Student: The target is a HicB-like antitoxin domain-containing protein from Pseudomonadota: MKFDPEAYTITIRKEEIDDEILYVGRVAEFPNISVFEEDFETARNLVIDAIKTLKNIADETHSEFPHPYLATSNEFRERASSFS

The starting binder is a nanobody, numbered sequentially along its chain: QLQLQESGPGLVKPSETLSLTCTVSGGSISLLLDAWGWIRQPPGKGLEWIGHIFITGFTLYEPSLENRVTISVDTSKNQFSLKLSSVTAADTAVYYCARVHAEDGETHRGQGTLVTVSS

The two are predicted to dock like this:
């Protein structure tokens, strides 16, 4: 399967932290990715760039790289078919 | 022609903090899409990733090192740095500063500097 950073489980959530509004970006497959930005697009772009950077590092160090999780897509397909 | 040059002490005592600086010339570290950071090669072993920082201040660290490592950027000096606390003999390695361009995976690496942890 070809590398696609958008295939990972990315969440961007608007949160209030210490009386500030921040956009919090996380990736389920990479628990060490947590970005905190004032702007949605900046948070999204940083998460994508972090995944790409980790892939490049894994390639350079000849390390294995996590695959995207698949469980959510099965649940979504079951719900979508019930609307038909 | 981007050049990266490591500097800092080559000998560090156990339990102290290893501190290195990377000076960048021929380009600017202020670019948004670049990640700047450190890798190392212990004697007789392969390359080990330490961490990278983006110009926004966002950092990625190797999980096994994250409680001992800090990477910082000084844009006014076009430099970034590594601090690794509580060192042991296992931290003896050749340390390289490096740039990764996320879009195309292009890397630039310094020539490396040996840091020995010894009494």
């Amino acid at each position: 399967m070809k590398f696609d950073p958008e295939a990972y489980t990315i969440t961007i959530r608007k949160e209030e932290i210490d009386d500030e509004i921040l956009y919090v970006g996380r990736v389920a497959e990479f628990p060490n990715i947590s970005v905190f930005e004032e702007d949605f697009e900046t948070a999204r772009n940083l998460v994508i760039d972090a995944i790409k950077t980790l892939k490049n590092i894994a390639d350079e160090t000849h390390s294995e790289f996590p695959h995207p999780y698949l469980a959510t897509s099965n649940e979504f397909r079951e719900r979508a078919s019930s609307f038909s | 022609q981007l050049q990266l040059q490591e500097s800092g002490p080559g000998l560090v005592k156990p339990s102290e903090t290893l501190s290195l600086t990377c000076t960048v010339s021929g380009g600017s570290i202020s670019l948004l899409l670049d990640a700047w950071g450190w890798i190392r090669q212990p004697p007789g072993k392969g390359l080990e990733w330490i961490g990278h920082i983006f110009i926004t201040g966002f950092t990625l660290y190797e999980p096994s090192l994250e409680n001992r490592v800090t990477i910082s950027v000084d844009t006014s000096k076009n430099q970034f740095s590594l601090k690794l606390s509580s060192v042991t003999a296992a931290d003896t390695a050749v340390y390289y500063c490096a740039r990764v361009h996320a879009e195309d995976g292009e890397t630039h690496r310094g020539q490396g500097t040996l840091v020995t942890v010894s009494s």

Where do they meet?

Tutor: Mostly along the target's helical stretch from L46 to T61, and beside it at S34 and V35. The nanobody's CDR2 and framework cover hydrophobic target residues, including V35, L46, A50, L54 and I57. Its E103 and R109 form salt bridges with target K52 and E60, respectively. All structures and outcomes here are computed, not measured.

Student: Call the best design so far the template, beginning with this one. What do the substitutions F58I in CDR2 and G105L in CDR3 do?

Tutor: That design comes out behind in the prediction. In the template, F58 rests against target S34, V35 and A50, while G105 grazes target N56. The variant has no reliable pose, so its contacts cannot explain the result.

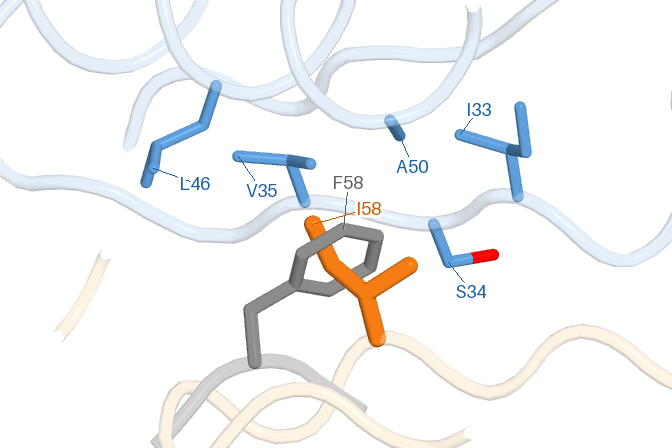
F58I is shown near target V35, L46 and A50, with the old side chain gray, the new one orange and target residues blue. These views use one predicted model apiece and draw its polar contacts as dashes; the discussion ignores those that don't recur across predictions.

Student: What about F54Y in CDR2 with E103P in CDR3?

Tutor: The prediction puts it about level, and the template stays. The nanobody sits differently, though: position 54 leaves target L46 and D49 for Y69, and position 103 trades its salt bridge with target K52 for contact with E64.

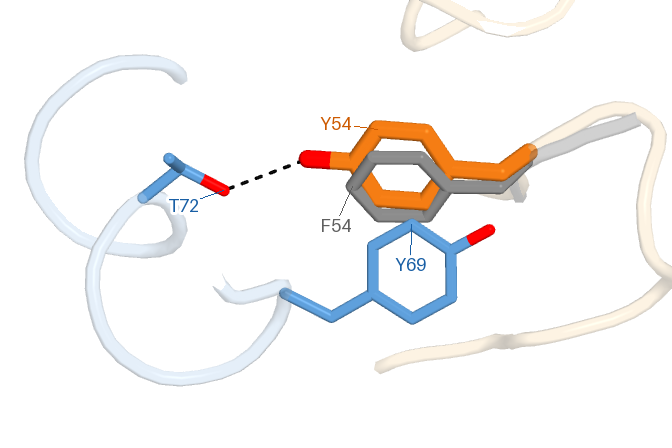
F54Y is shown near target Y69 and T72, with the template laid onto the variant's pose.

Student: And G105N with T107H, both in CDR3?

Tutor: This pair falls behind. G105 and T107 only brush target N56 and E60. Larger polar side chains could in principle form hydrogen bonds there, but no dependable pose emerges.

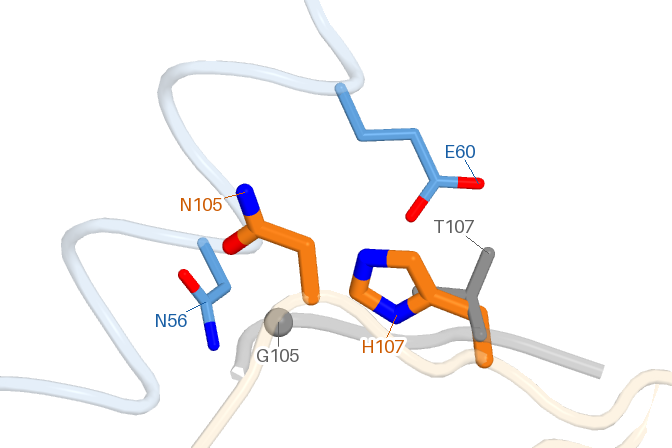
G105N and T107H appear beside target N56 and E60.

Student: How does T56I in CDR2 fare with A102G in CDR3?

Tutor: It comes out behind. T56 lightly touches target E37 and L46, and A102 lies against target D49. Glycine removes that methyl group and may loosen the loop, but the variant's placement is too uncertain to tell.

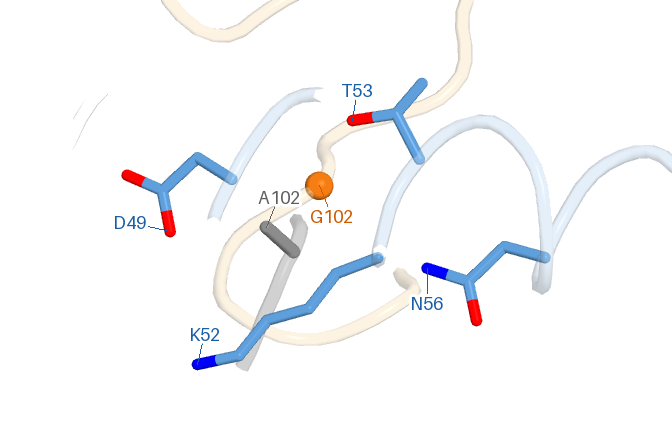
A102G is drawn with target D49, K52, T53 and N56.

Student: Suppose F58Y is paired with V100F in CDR3?

Tutor: The prediction places it behind the template. Tyrosine adds a hydroxyl to the ring lying on target V35 and A50, and phenylalanine adds bulk where valine meets target N56. Either might fit poorly, though the new contacts are unresolved.

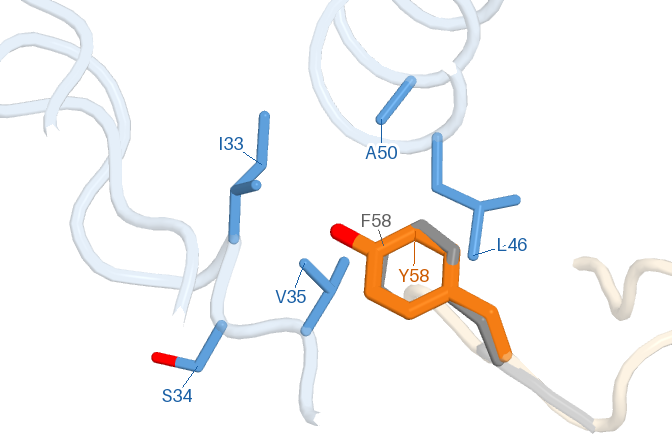
F58Y is shown near target V35, L46 and A50, with the variant laid onto the template's pose.

Student: What happens with Y61D in CDR2 and A102Y?

Tutor: That design also ends up behind, without a trustworthy pose. Y61 only skims target N32, while A102 sits against target D49, where a large ring may lack room. The two effects cannot be separated here.

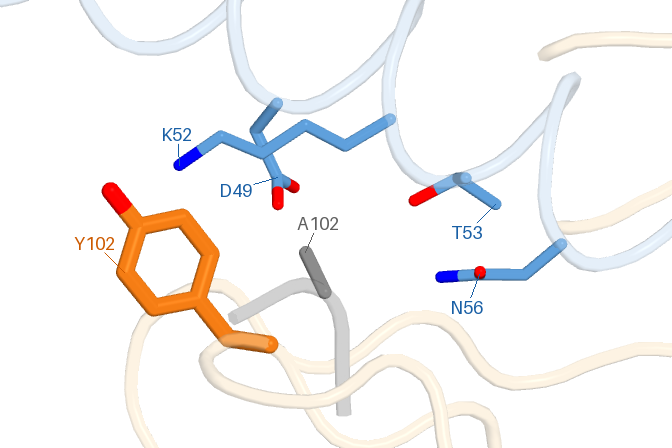
A102Y appears with target D49, K52, T53 and N56.

Student: And F58V with G105A?

Tutor: It lands behind in the prediction, with no settled placement. Valine probably covers less of target S34, V35 and A50 than phenylalanine does, and alanine may restrict the loop near target N56.

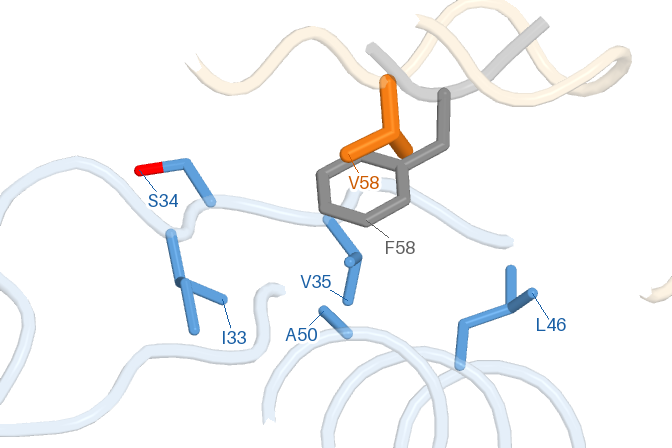
F58V is drawn beside target S34, V35, L46 and A50.

Student: What about L33R in CDR1 with Y61D?

Tutor: This design comes out far ahead in the prediction and becomes the template. L33 hardly reaches target D49, whereas R33 lies against it and forms a salt bridge, despite the nearby positive charge of target K52. D61 grazes target N32 much as tyrosine does. Binder F58 also gains contact with target L46, and binder L60 with target T53. The new charge pair is a plausible explanation, but the substitutions arrive together.

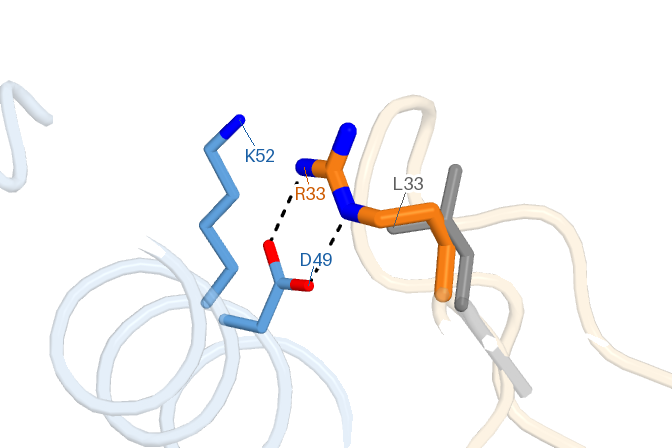
L33R is shown with target D49 and K52.

Student: With R33 and D61 in place, what do V100H and H101T in CDR3 do?

Tutor: They put the design behind. V100 contacts target T53 and N56; histidine instead meets target I57 and hydrogen-bonds to E60. T101 adds a backbone hydrogen bond to target N56, where H101 has no steady contact. However, binder R33 loses its packing against target D49, and binder F54 leaves target L46 and D49. New hydrogen bonds need not improve the whole interface.

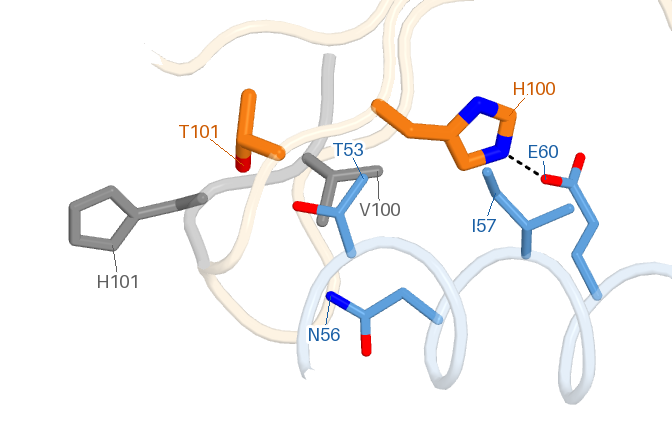
V100H and H101T appear beside target T53, N56, I57 and E60.

Student: How about A102P and E106P, also in CDR3?

Tutor: The pair comes out ahead, and both join the template. P102 keeps alanine's contact with target D49, adds K52 and makes a backbone hydrogen bond to N56. P106 rests on target E60, whereas E106 has no steady partner. Backbone hydrogen bonds also appear from binder D61 to target N32 and from binder H101 to target N56. Binder F54 moves from target L46 and D49 to T53, and R33 keeps its salt bridge but loses its packing. The prolines may stiffen the loop in a suitable shape, and removing a negative charge near target E60 may help.

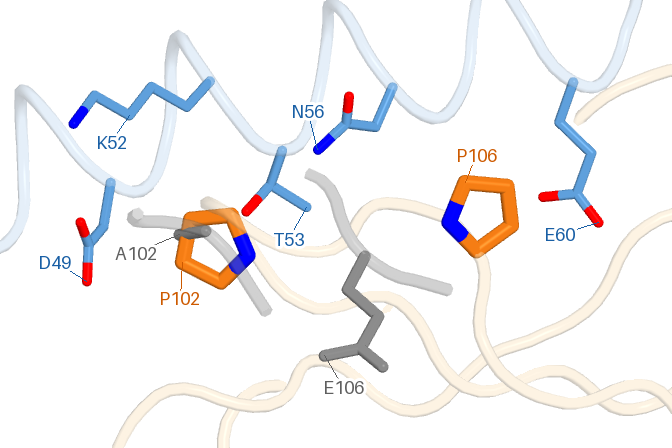
A102P and E106P are drawn with target D49, K52, N56 and E60.

Student: From that template, what does L32R in CDR1 do with H101T?

Tutor: It drops far behind in the prediction. Unlike L32, which has no steady contact, R32 forms a salt bridge with target E37 and touches L46. T101 preserves the backbone bond to target N56. But the pose shifts, and framework L47 and W49 lose target T61 and L54, respectively, which may outweigh the gains.

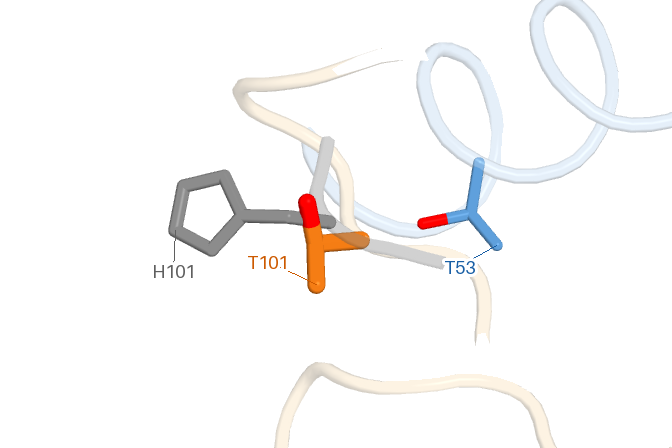
H101T is shown near target T53.

Student: And L32R with V100H?

Tutor: That comes out far behind too. Here R32 merely brushes target T42 and L46. H100 exchanges valine's contact with target T53 for I57 and a hydrogen bond to E60, while binder E103 loses its packing against target K52. Those losses may matter, though they do not clearly explain so large a drop.

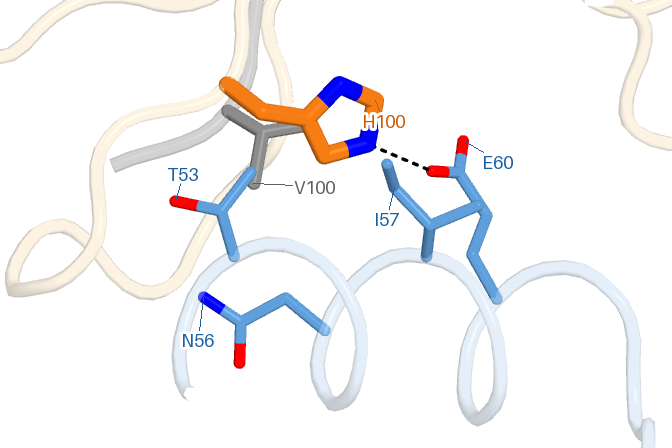
V100H appears with target T53, N56, I57 and E60.

Student: What if V100H comes with T107S?

Tutor: The prediction leaves it far behind. H100 again leaves target T53 for I57 and E60, and S107 also hydrogen-bonds to target E60, where T107 has no lasting contact. Meanwhile binder F58 loses target L46, binder L60 loses target A50, and binder D61 loses its bond to target N32. The CDR3 gains seem to come at CDR2's expense.

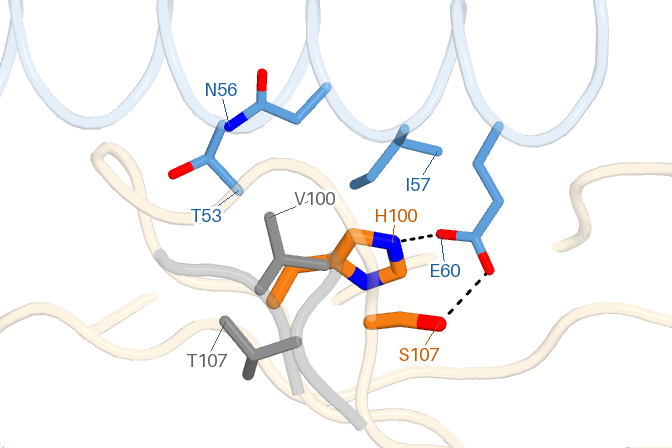
V100H and T107S are drawn beside target T53, N56, I57 and E60.

Student: What do R33L and F58M do together?

Tutor: They send the design far behind, with no credible pose. Leucine cannot form the salt bridge with target D49, and flexible methionine replaces the flat ring on target V35, L46 and A50. Either change could be responsible.

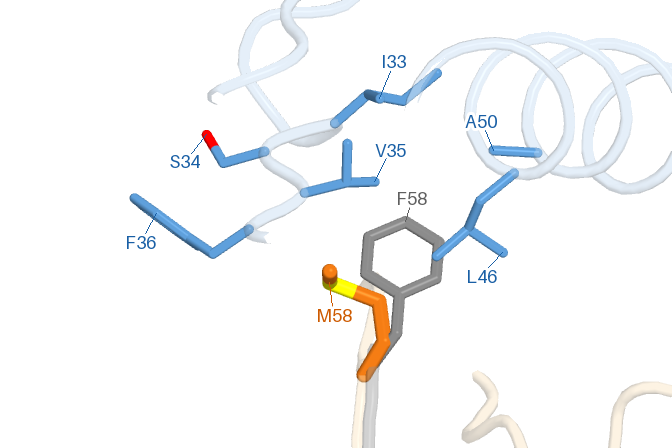
F58M is shown near target V35, L46 and A50, with the variant laid onto the template's pose.

Student: And R33H with H52Y in CDR2?

Tutor: This one is far behind in the prediction. H33, shorter and mostly uncharged, only grazes target D49, so the salt bridge is gone. Y52 contacts target I57 just as H52 does, while binder F58 loses target L46 and binder D61 loses its bond to target N32. This fits a role for arginine at 33 without isolating it.

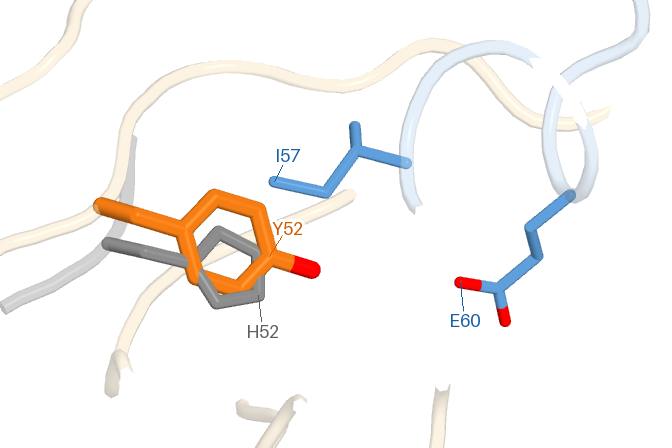
H52Y appears beside target I57 and E60.

Student: How does T56A fare with V100H?

Tutor: It comes out behind. A56 lightly touches target F36, where T56 has no steady partner, and H100 again swaps target T53 for I57 and E60. Binder F54 gains target A50 and L54, but binder F58 and L60 lose target L46 and A50, respectively. The rearranged packing may suit the site less well.

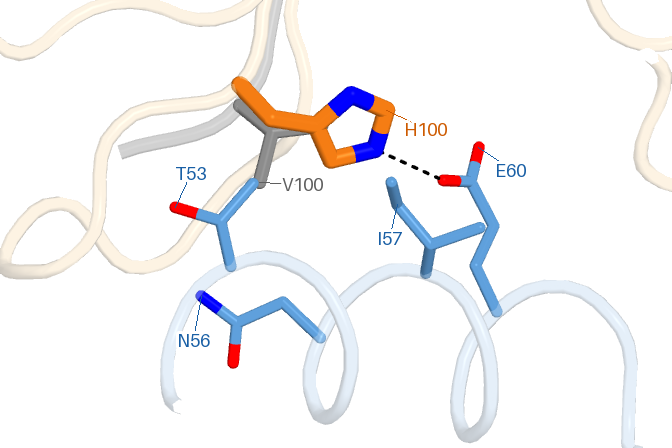
V100H is drawn with target T53, N56, I57 and E60.

Student: Which design is best overall?

Tutor: The one carrying L33R, Y61D, A102P and E106P, which comes out far ahead of the start and has a confidently predicted interface: QLQLQESGPGLVKPSETLSLTCTVSGGSISLLRDAWGWIRQPPGKGLEWIGHIFITGFTLDEPSLENRVTISVDTSKNQFSLKLSSVTAADTAVYYCARVHPEDGPTHRGQGTLVTVSS

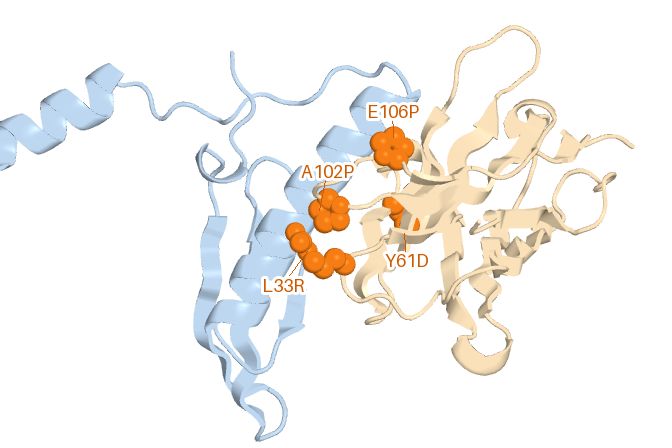
The whole complex is shown with the target pale blue, the binder pale orange and the side chains of L33R, Y61D, A102P and E106P as orange spheres.

Student: So what does this target want from a binder?

Tutor: The predictions favor a hydrophobic center bordered by matched charges. Binder F58 and L60 cover the target patch around V35, L46 and A50, binder F54 and V100 meet target T53, and binder L47, W49 and H52 cover target L54, I57 and T61. Around them, the favored pairs are arginine at 33 with target D49, glutamate at 103 with target K52, and arginine at 109 with target E60. Prolines at 102 and 106 are favored together, with CDR3 making backbone hydrogen bonds to target N56, and aspartate at 61 is accommodated beside target N32.

They disfavor designs that replace F58 or R33, put histidine or phenylalanine at 100, or put arginine at 32, though each lesson is inferred from paired substitutions. Above all, they favor preserving the existing packing over adding a hydrogen bond or salt bridge that disturbs it.